Redesigning a minibinder against an archaeal DUF47 family protein

A largely helical protein surface where hydrocarbon side chains lie among acids, bases and amides poses a chemical problem: a binder must cover the nonpolar parts without stranding polar groups away from water. Here that surface belongs to a DUF47 family protein from a Hadesarchaea archaeon, and the binder has 83 residues. All structures below are modeled, so every effect on binding is a prediction, not a measurement.

Target: MRMWKSKEKETLRLLGLHSEAMVAVVRKFEELLQALSSFEWEKACCLGREVTLLESQADERLEKFNRALARGAFLPAYRGDLARLGSQLDNVADVTEEVSRTILSRERTWRMVKRMGRKMERLREGMMKMGELATRCAEALSSSVQTLLSNMDLAEAQAKEVGRKEHESDLIEQGLIVYLYEKEKGLDPLTVIQLDQIIHGIGDISDQAEEASHLLLILIYGFRI

Starting binder: EPMSPEERRKRRRKLRRIYRRMERRLDLLLSGASEEDIEAAEAADDDDDDDEEDEEEIARYLSQFRSARRLEKLLDRVEKFLD

Folding the sequences together gives this model.
Amino acid sequence: MRMWKSKEKETLRLLGLHSEAMVAVVRKFEELLQALSSFEWEKACCLGREVTLLESQADERLEKFNRALARGAFLPAYRGDLARLGSQLDNVADVTEEVSRTILSRERTWRMVKRMGRKMERLREGMMKMGELATRCAEALSSSVQTLLSNMDLAEAQAKEVGRKEHESDLIEQGLIVYLYEKEKGLDPLTVIQLDQIIHGIGDISDQAEEASHLLLILIYGFRI
Amino acid sequence: EPMSPEERRKRRRKLRRIYRRMERRLDLLLSGASEEDIEAAEAADDDDDDDEEDEEEIARYLSQFRSARRLEKLLDRVEKFLD
């Protein structure tokens, strides 16, 4: 088992707190998608403001982690990778807040989706599943970060689970894009464009989480030596 | 239900108009224009042939793009759809 120094433990604890803040952002976004699927626009707007607030809080935790890292925790060779990991975890929160704003930029899109009824049911269900998978990615990623101190084998398995969930999300995304353009003839072009952007935006959450998991795996392999 | 040829042509014309406006906004973003300058340029964009409601919706949608990166990715996808 790796013996952790006091500064290393504190720095990884702060990274864990930042990762928890990142998960909170993604979970809140999933709640926004649930409200959207129920056509509760005002509730979705309220949840969107909460996503933005939580993203700001995640930024604050990243700063604390960065300061701890700068104070000389870990060998210099690991500090670059840890800094990149912290930034990549923050990117997950950033892209989540971005797609939240994209959704809320045009209420008419969701009025049109509601008007089309069953024709858009597969699209709504797929977007909800992608959102659920994004949350699973974020949770697995945070669990991996928090498990580093106690069980690196489990941390590695949790980091690898991010990629499996991302792959599942990617397959759904590809299917939804095909479905959107097969059914687009009942939607105005701006609605089609926005739905395309939203689907890709949700997929970006899982993509960024997978990128972070790759950096985390590099660190895990380095810590074992 | 399949669209008539006329409905398809009208839809395609609107999509090309939206594409052109996204391109102009991207050019402004890449040139380093401030958001105030971009909004002023977009407000001054005059197309008397179009539905005023459509122009307002397009303008509101475009205002979300504050960085060139996001808009460029969307333009690439829309361009492929137009082809």
């Amino acid at each position: 088992m790796r013996m952790w120094k006091s500064k290393e433990k504190e720095t990884l604890r702060l990274l864990g707190l930042h990762s928890e803040a990142m998960v909170a952002v993604v979970r809140k976004f999933e709640e926004l998608l649930q409200a959207l699927s129920s056509f509760e626009w005002e509730k979705a707007c309220c949840l969107g403001r909460e996503v933005t607030l939580l993203e700001s809080q995640a930024d604050e935790r990243l700063e604390k982690f960065n300061r701890a890292l700068a104070r000389g925790a870990f060998l210099p060779a690991y500090r670059g990778d840890l800094a990149r990991l912290g930034s990549q975890l923050d990117n997950v929160a950033d892209v989540t807040e971005e797609v939240s704003r994209t959704i809320l930029s045009r209420e008419r899109t969701w009025r049109m989706v509601k008007r089309m009824g069953r024709k858009m049911e597969r699209l709504r269900e797929g977007m909800m599943k992608m959102g659920e998978l994004a949350t699973r990615c974020a949770e697995a990623l945070s669990s991996s970060v928090q498990t580093l101190l106690s069980n690196m084998d489990l941390a590695e398995a949790q980091a690898k689970e991010v990629g499996r969930k991302e792959h599942e999300s990617d397959l759904i995304e590809q299917g939804l894009i095909v479905y959107l353009y097969e059914k687009e003839k009942g939607l105005d072009p701006l609605t089609v464009i926005q739905l395309d952007q939203i689907i890709h935006g949700i997929g970006d959450i899982s993509d960024q989480a997978e990128e972070a998991s790759h950096l985390l795996l590099i660190l895990i392999y380095g810590f074992r030596i | 239900e399949p669209m008539s040829p006329e409905e398809r042509r009208k839809r395609r014309r609107k999509l090309r108009r939206i594409y052109r406006r996204m391109e102009r906004r991207l050019d402004l973003l890449l040139s380093g224009a401030s958001e105030e300058d971009i909004e002023a340029a977009e407000a001054a964009d005059d197309d008397d042939d179009d539905d005023e409601e459509d122009e307002e919706e397009i303008a509101r949608y475009l205002s979300q793009f504050r960085s060139a990166r996001r808009l460029e990715k969307l333009l690439d996808r829309v361009e492929k759809f137009l082809d």

Each candidate is built on and compared with the reference, the best design so far. Residues numbered up to 83 are the binder's, and all higher numbers are the target's.

The first candidate is Y61H, in helix 3. Tyr61 packs against the target's Leu190, Ile193 and Gln194 and hydrogen-bonds to Gln197. The mutation is predicted to be neutral, and the reference stands. Histidine gives up Ile193 but keeps the other contacts, so a smaller polar ring seems able to do much the same job.

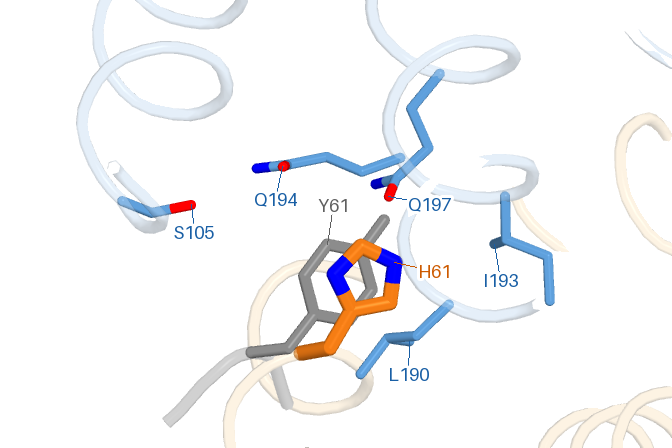
Y61H near Leu190, Ile193, Gln194 and Gln197, with the old side chain gray, the new one orange and target residues blue. The close-ups each come from a single predicted structure, whose polar contacts are dashed; the discussion ignores those that don't recur across predictions.

R77A, in helix 4, removes an arginine that forms a salt bridge with the target's Asp196 and a hydrogen bond with His200. The predicted effect is negative. No reliable bound arrangement emerges, plausibly because a methyl group can replace neither interaction.

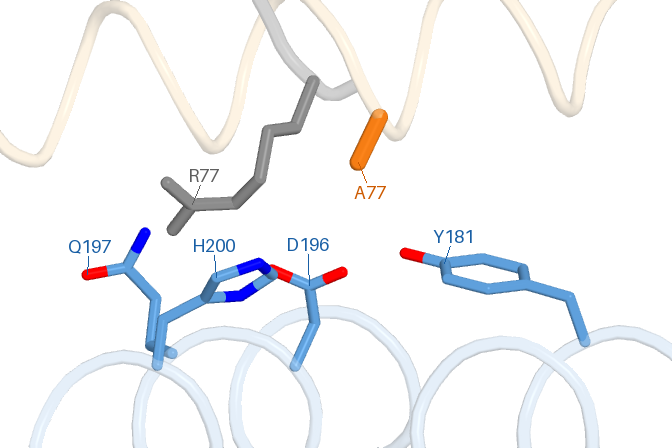
R77A with target residues Tyr181, Asp196, Gln197 and His200.

I58Q/L74I changes Ile58 in helix 3, which grazes the target's Leu190, and Leu74 in helix 4, which rests on Ile193. This candidate scores far below the reference, and its placement is uncertain. Isoleucine's branching near the backbone may fit poorly at 74, but either mutation could be responsible.

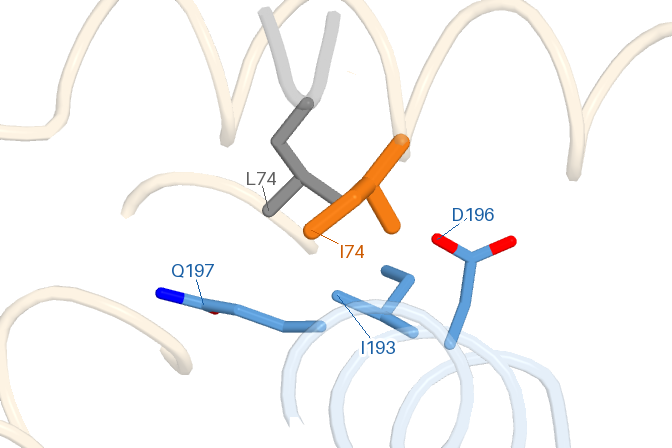
L74I with target residues Ile193, Asp196 and Gln197.

Next comes E1I/K14E/L15K/R77Q. Glu1 brushes the target's Lys185, Lys14 and Leu15 in helix 1 lie against Pro189, Leu15 also meets Ile193, and Arg77 pairs with Asp196. The set underperforms in silico, with no dependable model of the complex. Putting a charge on a nonpolar patch and neutralizing Arg77 are both possible causes.

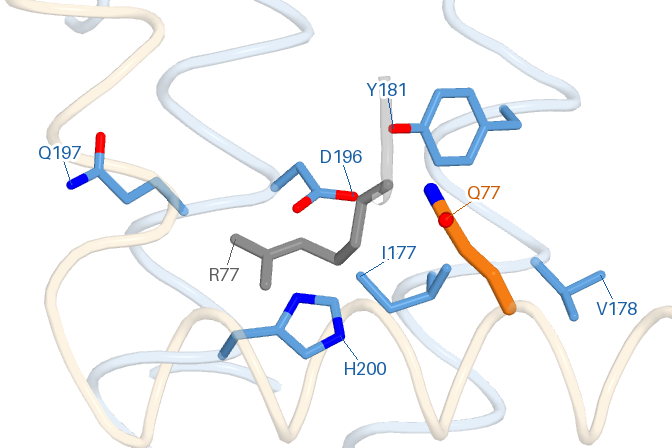
R77Q, laid onto the earlier design's pose, near target residues Tyr181, Asp196 and His200.

L74Q puts an amide in place of the leucine resting on the target's Ile193. It outperforms the reference in silico and is carried forward. Gln74 still packs on Ile193, hydrogen-bonds to its backbone and also reaches Gln197. A polar tip on a nonpolar stem probably suits this border between the two kinds of surface.

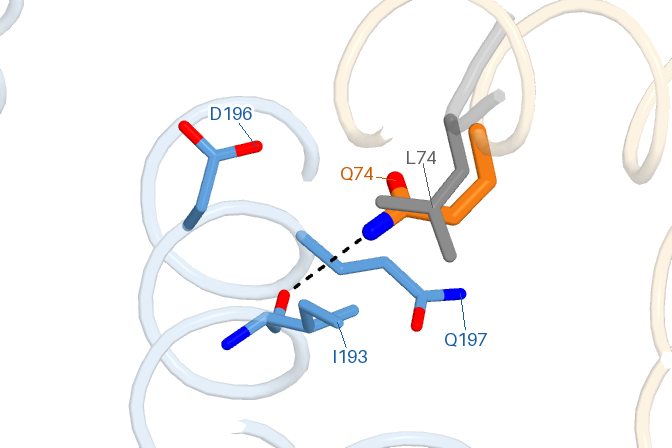
L74Q with target residues Ile193, Asp196 and Gln197.

R11W, in helix 1, replaces an arginine that forms a salt bridge with the target's Glu184, hydrogen-bonds to the backbone of Glu184 and Leu187, and touches Pro189. The predicted effect is positive, making this the new reference. Trp11 lies against Asp188, Pro189 and Leu190. Its broad ring may gain more by covering this loop-to-helix junction than arginine gains from polar bonds that compete with water.

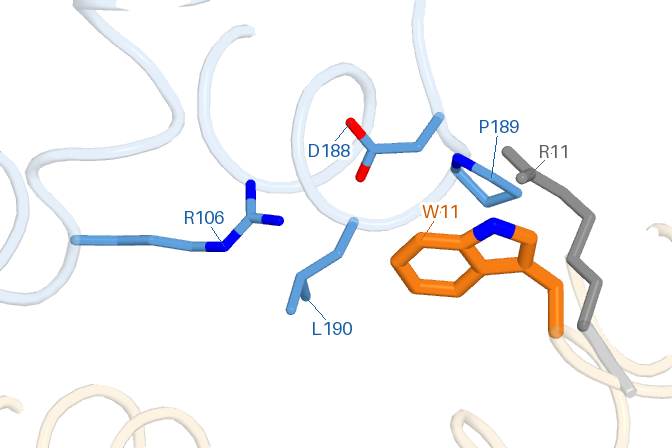
R11W, with the old binder laid onto the new pose, near target residues Asp188, Pro189 and Leu190.

E57Q/R60N/Q64Y/R70T alters four polar residues in helices 3 and 4. Glu57 pairs with the target's Arg106 and Arg108, Arg60 leans on Ser105, Gln64 hydrogen-bonds to Thr102, Ser105 and Gln197, and Arg70 engages Glu98 and Thr102. The combination is predicted to be strongly deleterious and yields no trustworthy pose. Dismantling so much of the polar network probably matters, though no single mutation can be blamed.

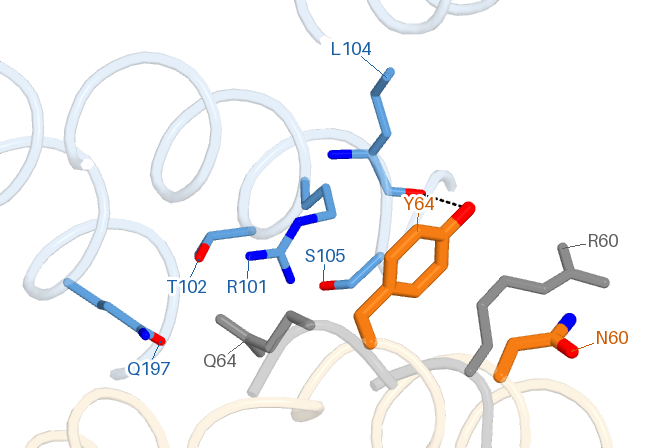
Q64Y and R60N near target residues Thr102, Ser105 and Gln197.

Y61R replaces the tyrosine, which in this reference packs on the target's Leu190. The candidate scores far below the reference, and the model cannot place it with confidence. A flexible, charged chain is probably a poor substitute for a ring on this nonpolar spot.

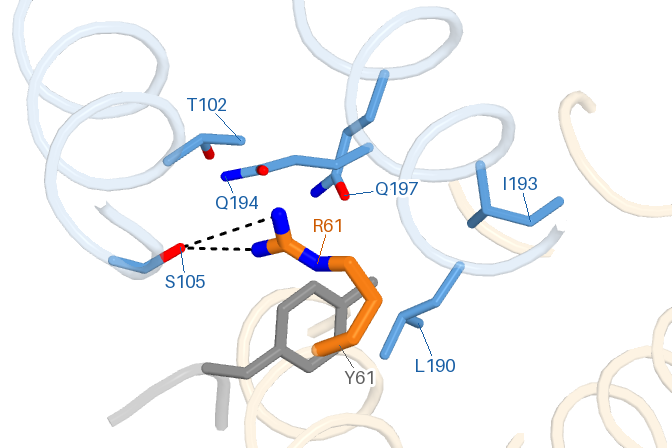
Y61R near target residues Leu190, Ile193, Gln194 and Gln197.

In Q64W/S67D/R69A/R70N, Gln64 and Arg70 hold the polar contacts just described, loop residue Ser67 skims the target's Glu98, and Arg69 has no steady partner. The predicted effect is strongly negative, leaving the pose unresolved. Tryptophan may crowd the site, and an added acid with two fewer arginines may disfavor the approach to Glu98.

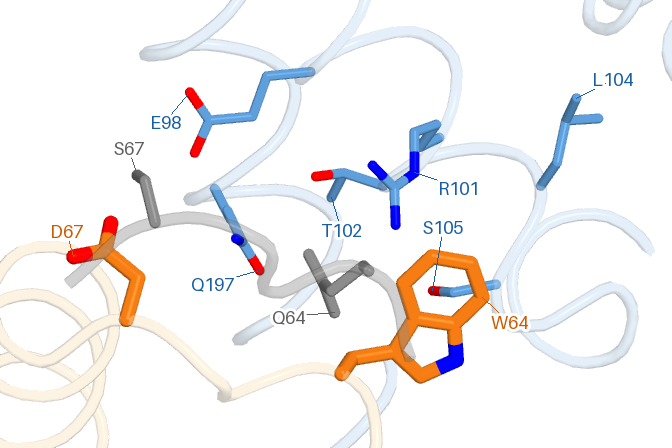
Q64W and S67D near target residues Glu98, Thr102, Ser105 and Gln197.

E57V removes the acid that pairs with the target's Arg106 and Arg108. It underperforms in silico by a wide margin. The binder shifts, and Val57 makes only glancing contact with Arg106 and Gln197. With both salt bridges gone, the likely lesson is that these arginines need a negative partner here.

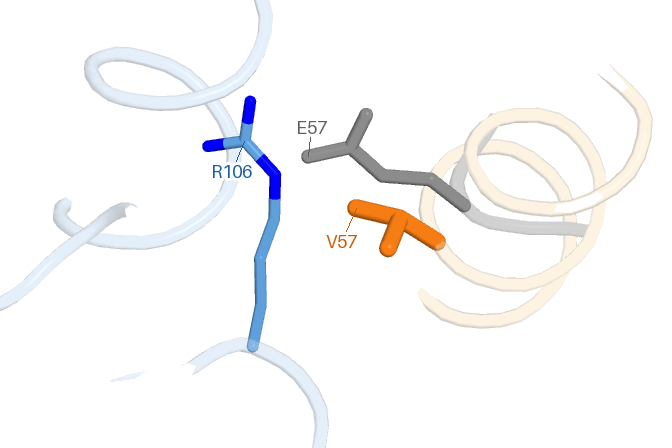
E57V, with the old binder laid onto the new pose, beside target residue Arg106.

E57D/F81I shortens the same acid and replaces Phe81 in helix 4, which now covers the target's Pro189, Val192 and Ile193. The pair is predicted to be beneficial and becomes the reference. Asp57 keeps both salt bridges and touches Leu190, though it sits near the like-charged Asp188. Ile81 meets Tyr181, while Trp11 gains Val192 and a hydrogen bond to the backbone of Leu187. The smaller side chains may let the binder settle differently, but their contributions cannot be separated.

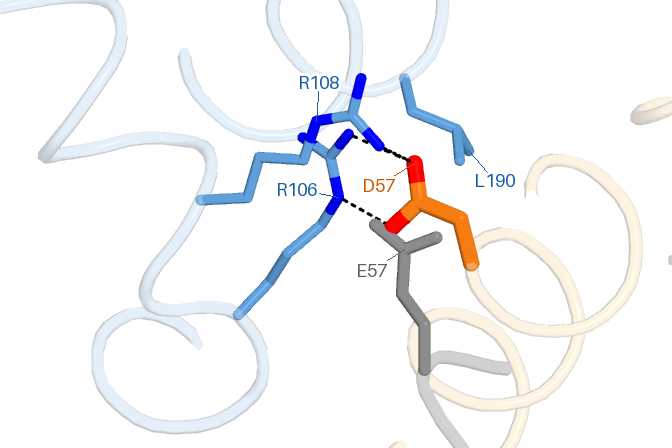
E57D with target residues Arg106, Arg108 and Leu190.

R70K exchanges one base for another where Arg70 lies against the target's Glu98, near Arg101, and hydrogen-bonds to Thr102. The candidate scores level with the reference and is not adopted. Lysine reproduces these contacts, suggesting that either long, positive side chain serves.

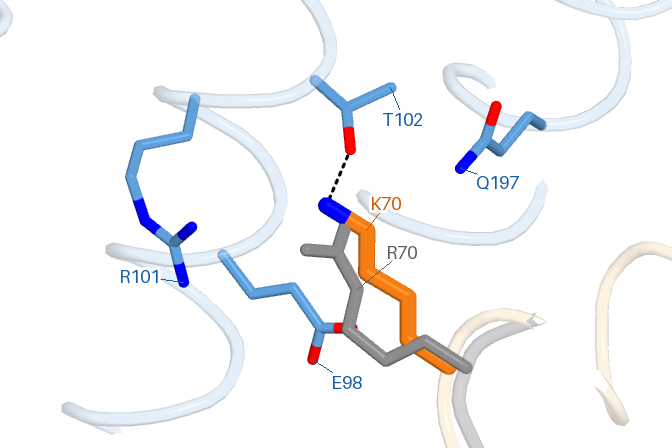
R70K near target residues Glu98, Arg101 and Thr102.

R60Y/Y61M changes Arg60, now only just reaching the target's Ser105, and Tyr61, again packed on Leu190, Ile193 and Gln194 and hydrogen-bonded to Gln197. Together they are predicted to be highly deleterious. Tyr60 packs on Ser105, but Met61 retains only Leu190, and Gln64 loses its hydrogen bonds to Thr102 and Gln197. The lost contacts appear to outweigh the new packing.

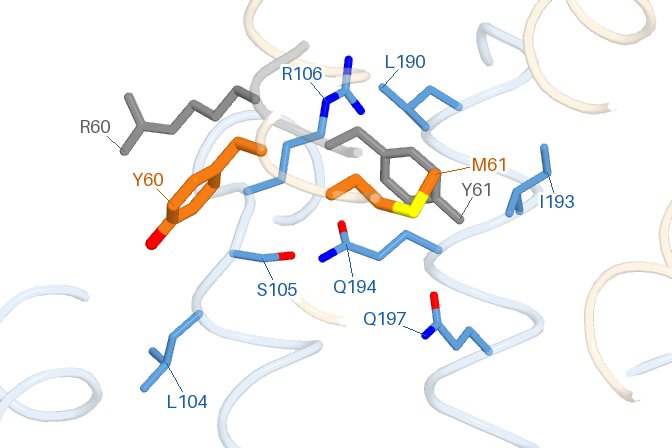
R60Y and Y61M near target residues Ser105, Leu190, Ile193 and Gln197.

Y61M alone replaces that same tyrosine while leaving Arg60 in place. It scores far below the reference. Met61 again holds only Leu190, and Gln64 loses the same two bonds, so this mutation suffices for a large predicted loss. Since histidine is tolerated earlier while arginine and methionine are not, a flat ring with a polar group seems to matter more than hydrophobicity alone.

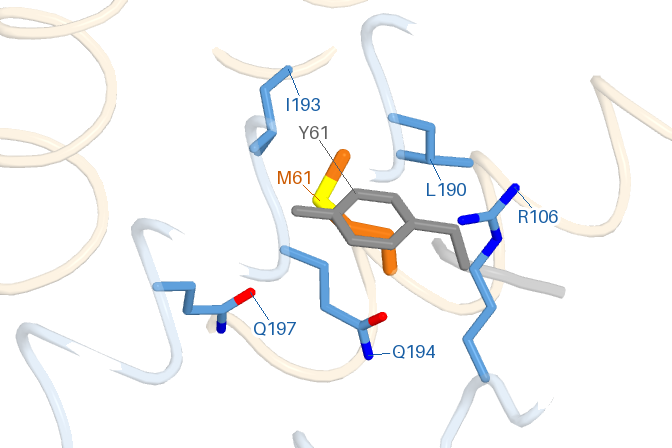
Y61M near target residues Leu190, Ile193, Gln194 and Gln197.

P2Q/I58F/Y61N/Q74Y changes Pro2 and Ile58, which lightly touch the target's Lys185 and Leu190, along with the closely packed Tyr61 and the backbone-bonded Gln74. The predicted effect is severely negative, and no credible pose is found. Losing both the ring at 61 and the amide at 74 could explain this, although neither is isolated here.

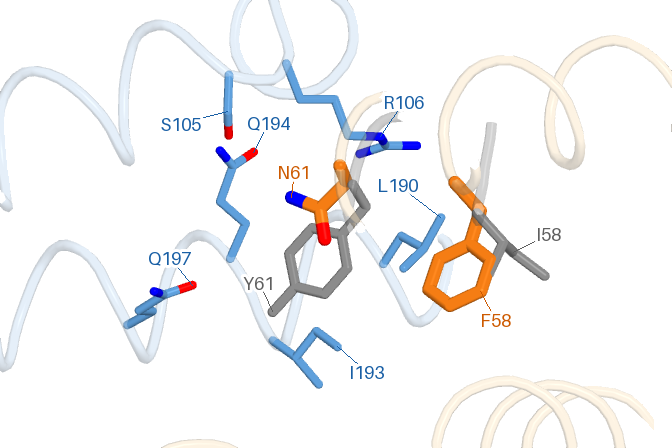
Y61N and I58F, laid onto the earlier design's pose, near target residues Leu190, Ile193 and Gln197.

D51S/E55L/R70K/I81V changes two acids with no steady target contact, Asp51 in a loop and Glu55 in helix 3, plus Arg70 at the target's Glu98 and Thr102 and Ile81 at Tyr181. It scores above the reference and replaces it. Ser51 and Leu55 find no steady partners, Lys70 and Val81 keep their predecessors' contacts, and Asp57 adds packing on Arg108. R70K alone is neutral in silico, so the gain probably involves the other mutations, but the contacts do not clearly explain it.

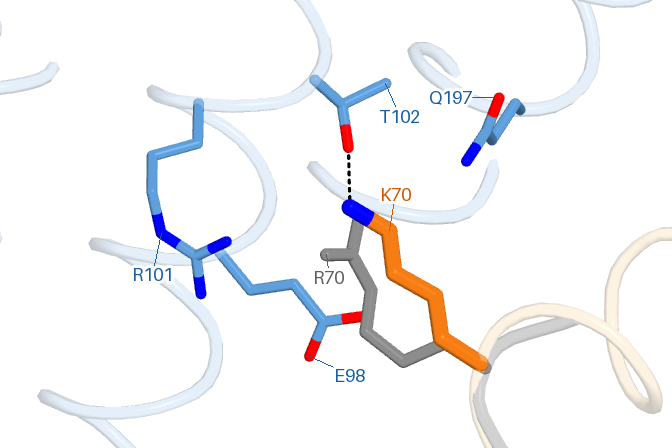
R70K with target residues Glu98, Arg101, Thr102 and Gln197.

That candidate is the best overall. Carrying R11W/D51S/E55L/E57D/R70K/L74Q/I81V, it far outperforms the starting binder in silico, and its interface is predicted with confidence.

Final binder: EPMSPEERRKWRRKLRRIYRRMERRLDLLLSGASEEDIEAAEAADDDDDDSEEDLEDIARYLSQFRSARKLEKQLDRVEKVLD

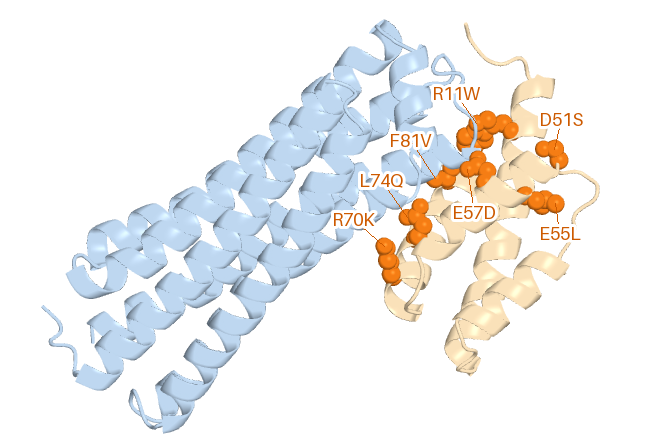
The final complex, with the target pale blue, the binder pale orange and side chains that differ from the start as orange spheres.

The predictions favor a binder that covers the target's Pro189, Leu190 and Ile193 and matches the polar groups around them. They support tryptophan at binder position 11, a tyrosine or histidine ring at 61, and glutamine at 74 to reach the backbone of Ile193. Leu15, Ile18 and Val78 complete the nonpolar cover, and a modest aliphatic residue at 81 meets Tyr181, though none of these is tested alone.

Around that patch, the models favor an acid at 57 facing the target's Arg106 and Arg108, arginine at 77 facing Asp196, and arginine or lysine at 70 beside Glu98 and Thr102. They argue against removing the charge at 57 or 77 and against methionine or arginine at 61. Bulky aromatics in place of Gln64 or Gln74 also look unfavorable, although that evidence comes only from combined mutations.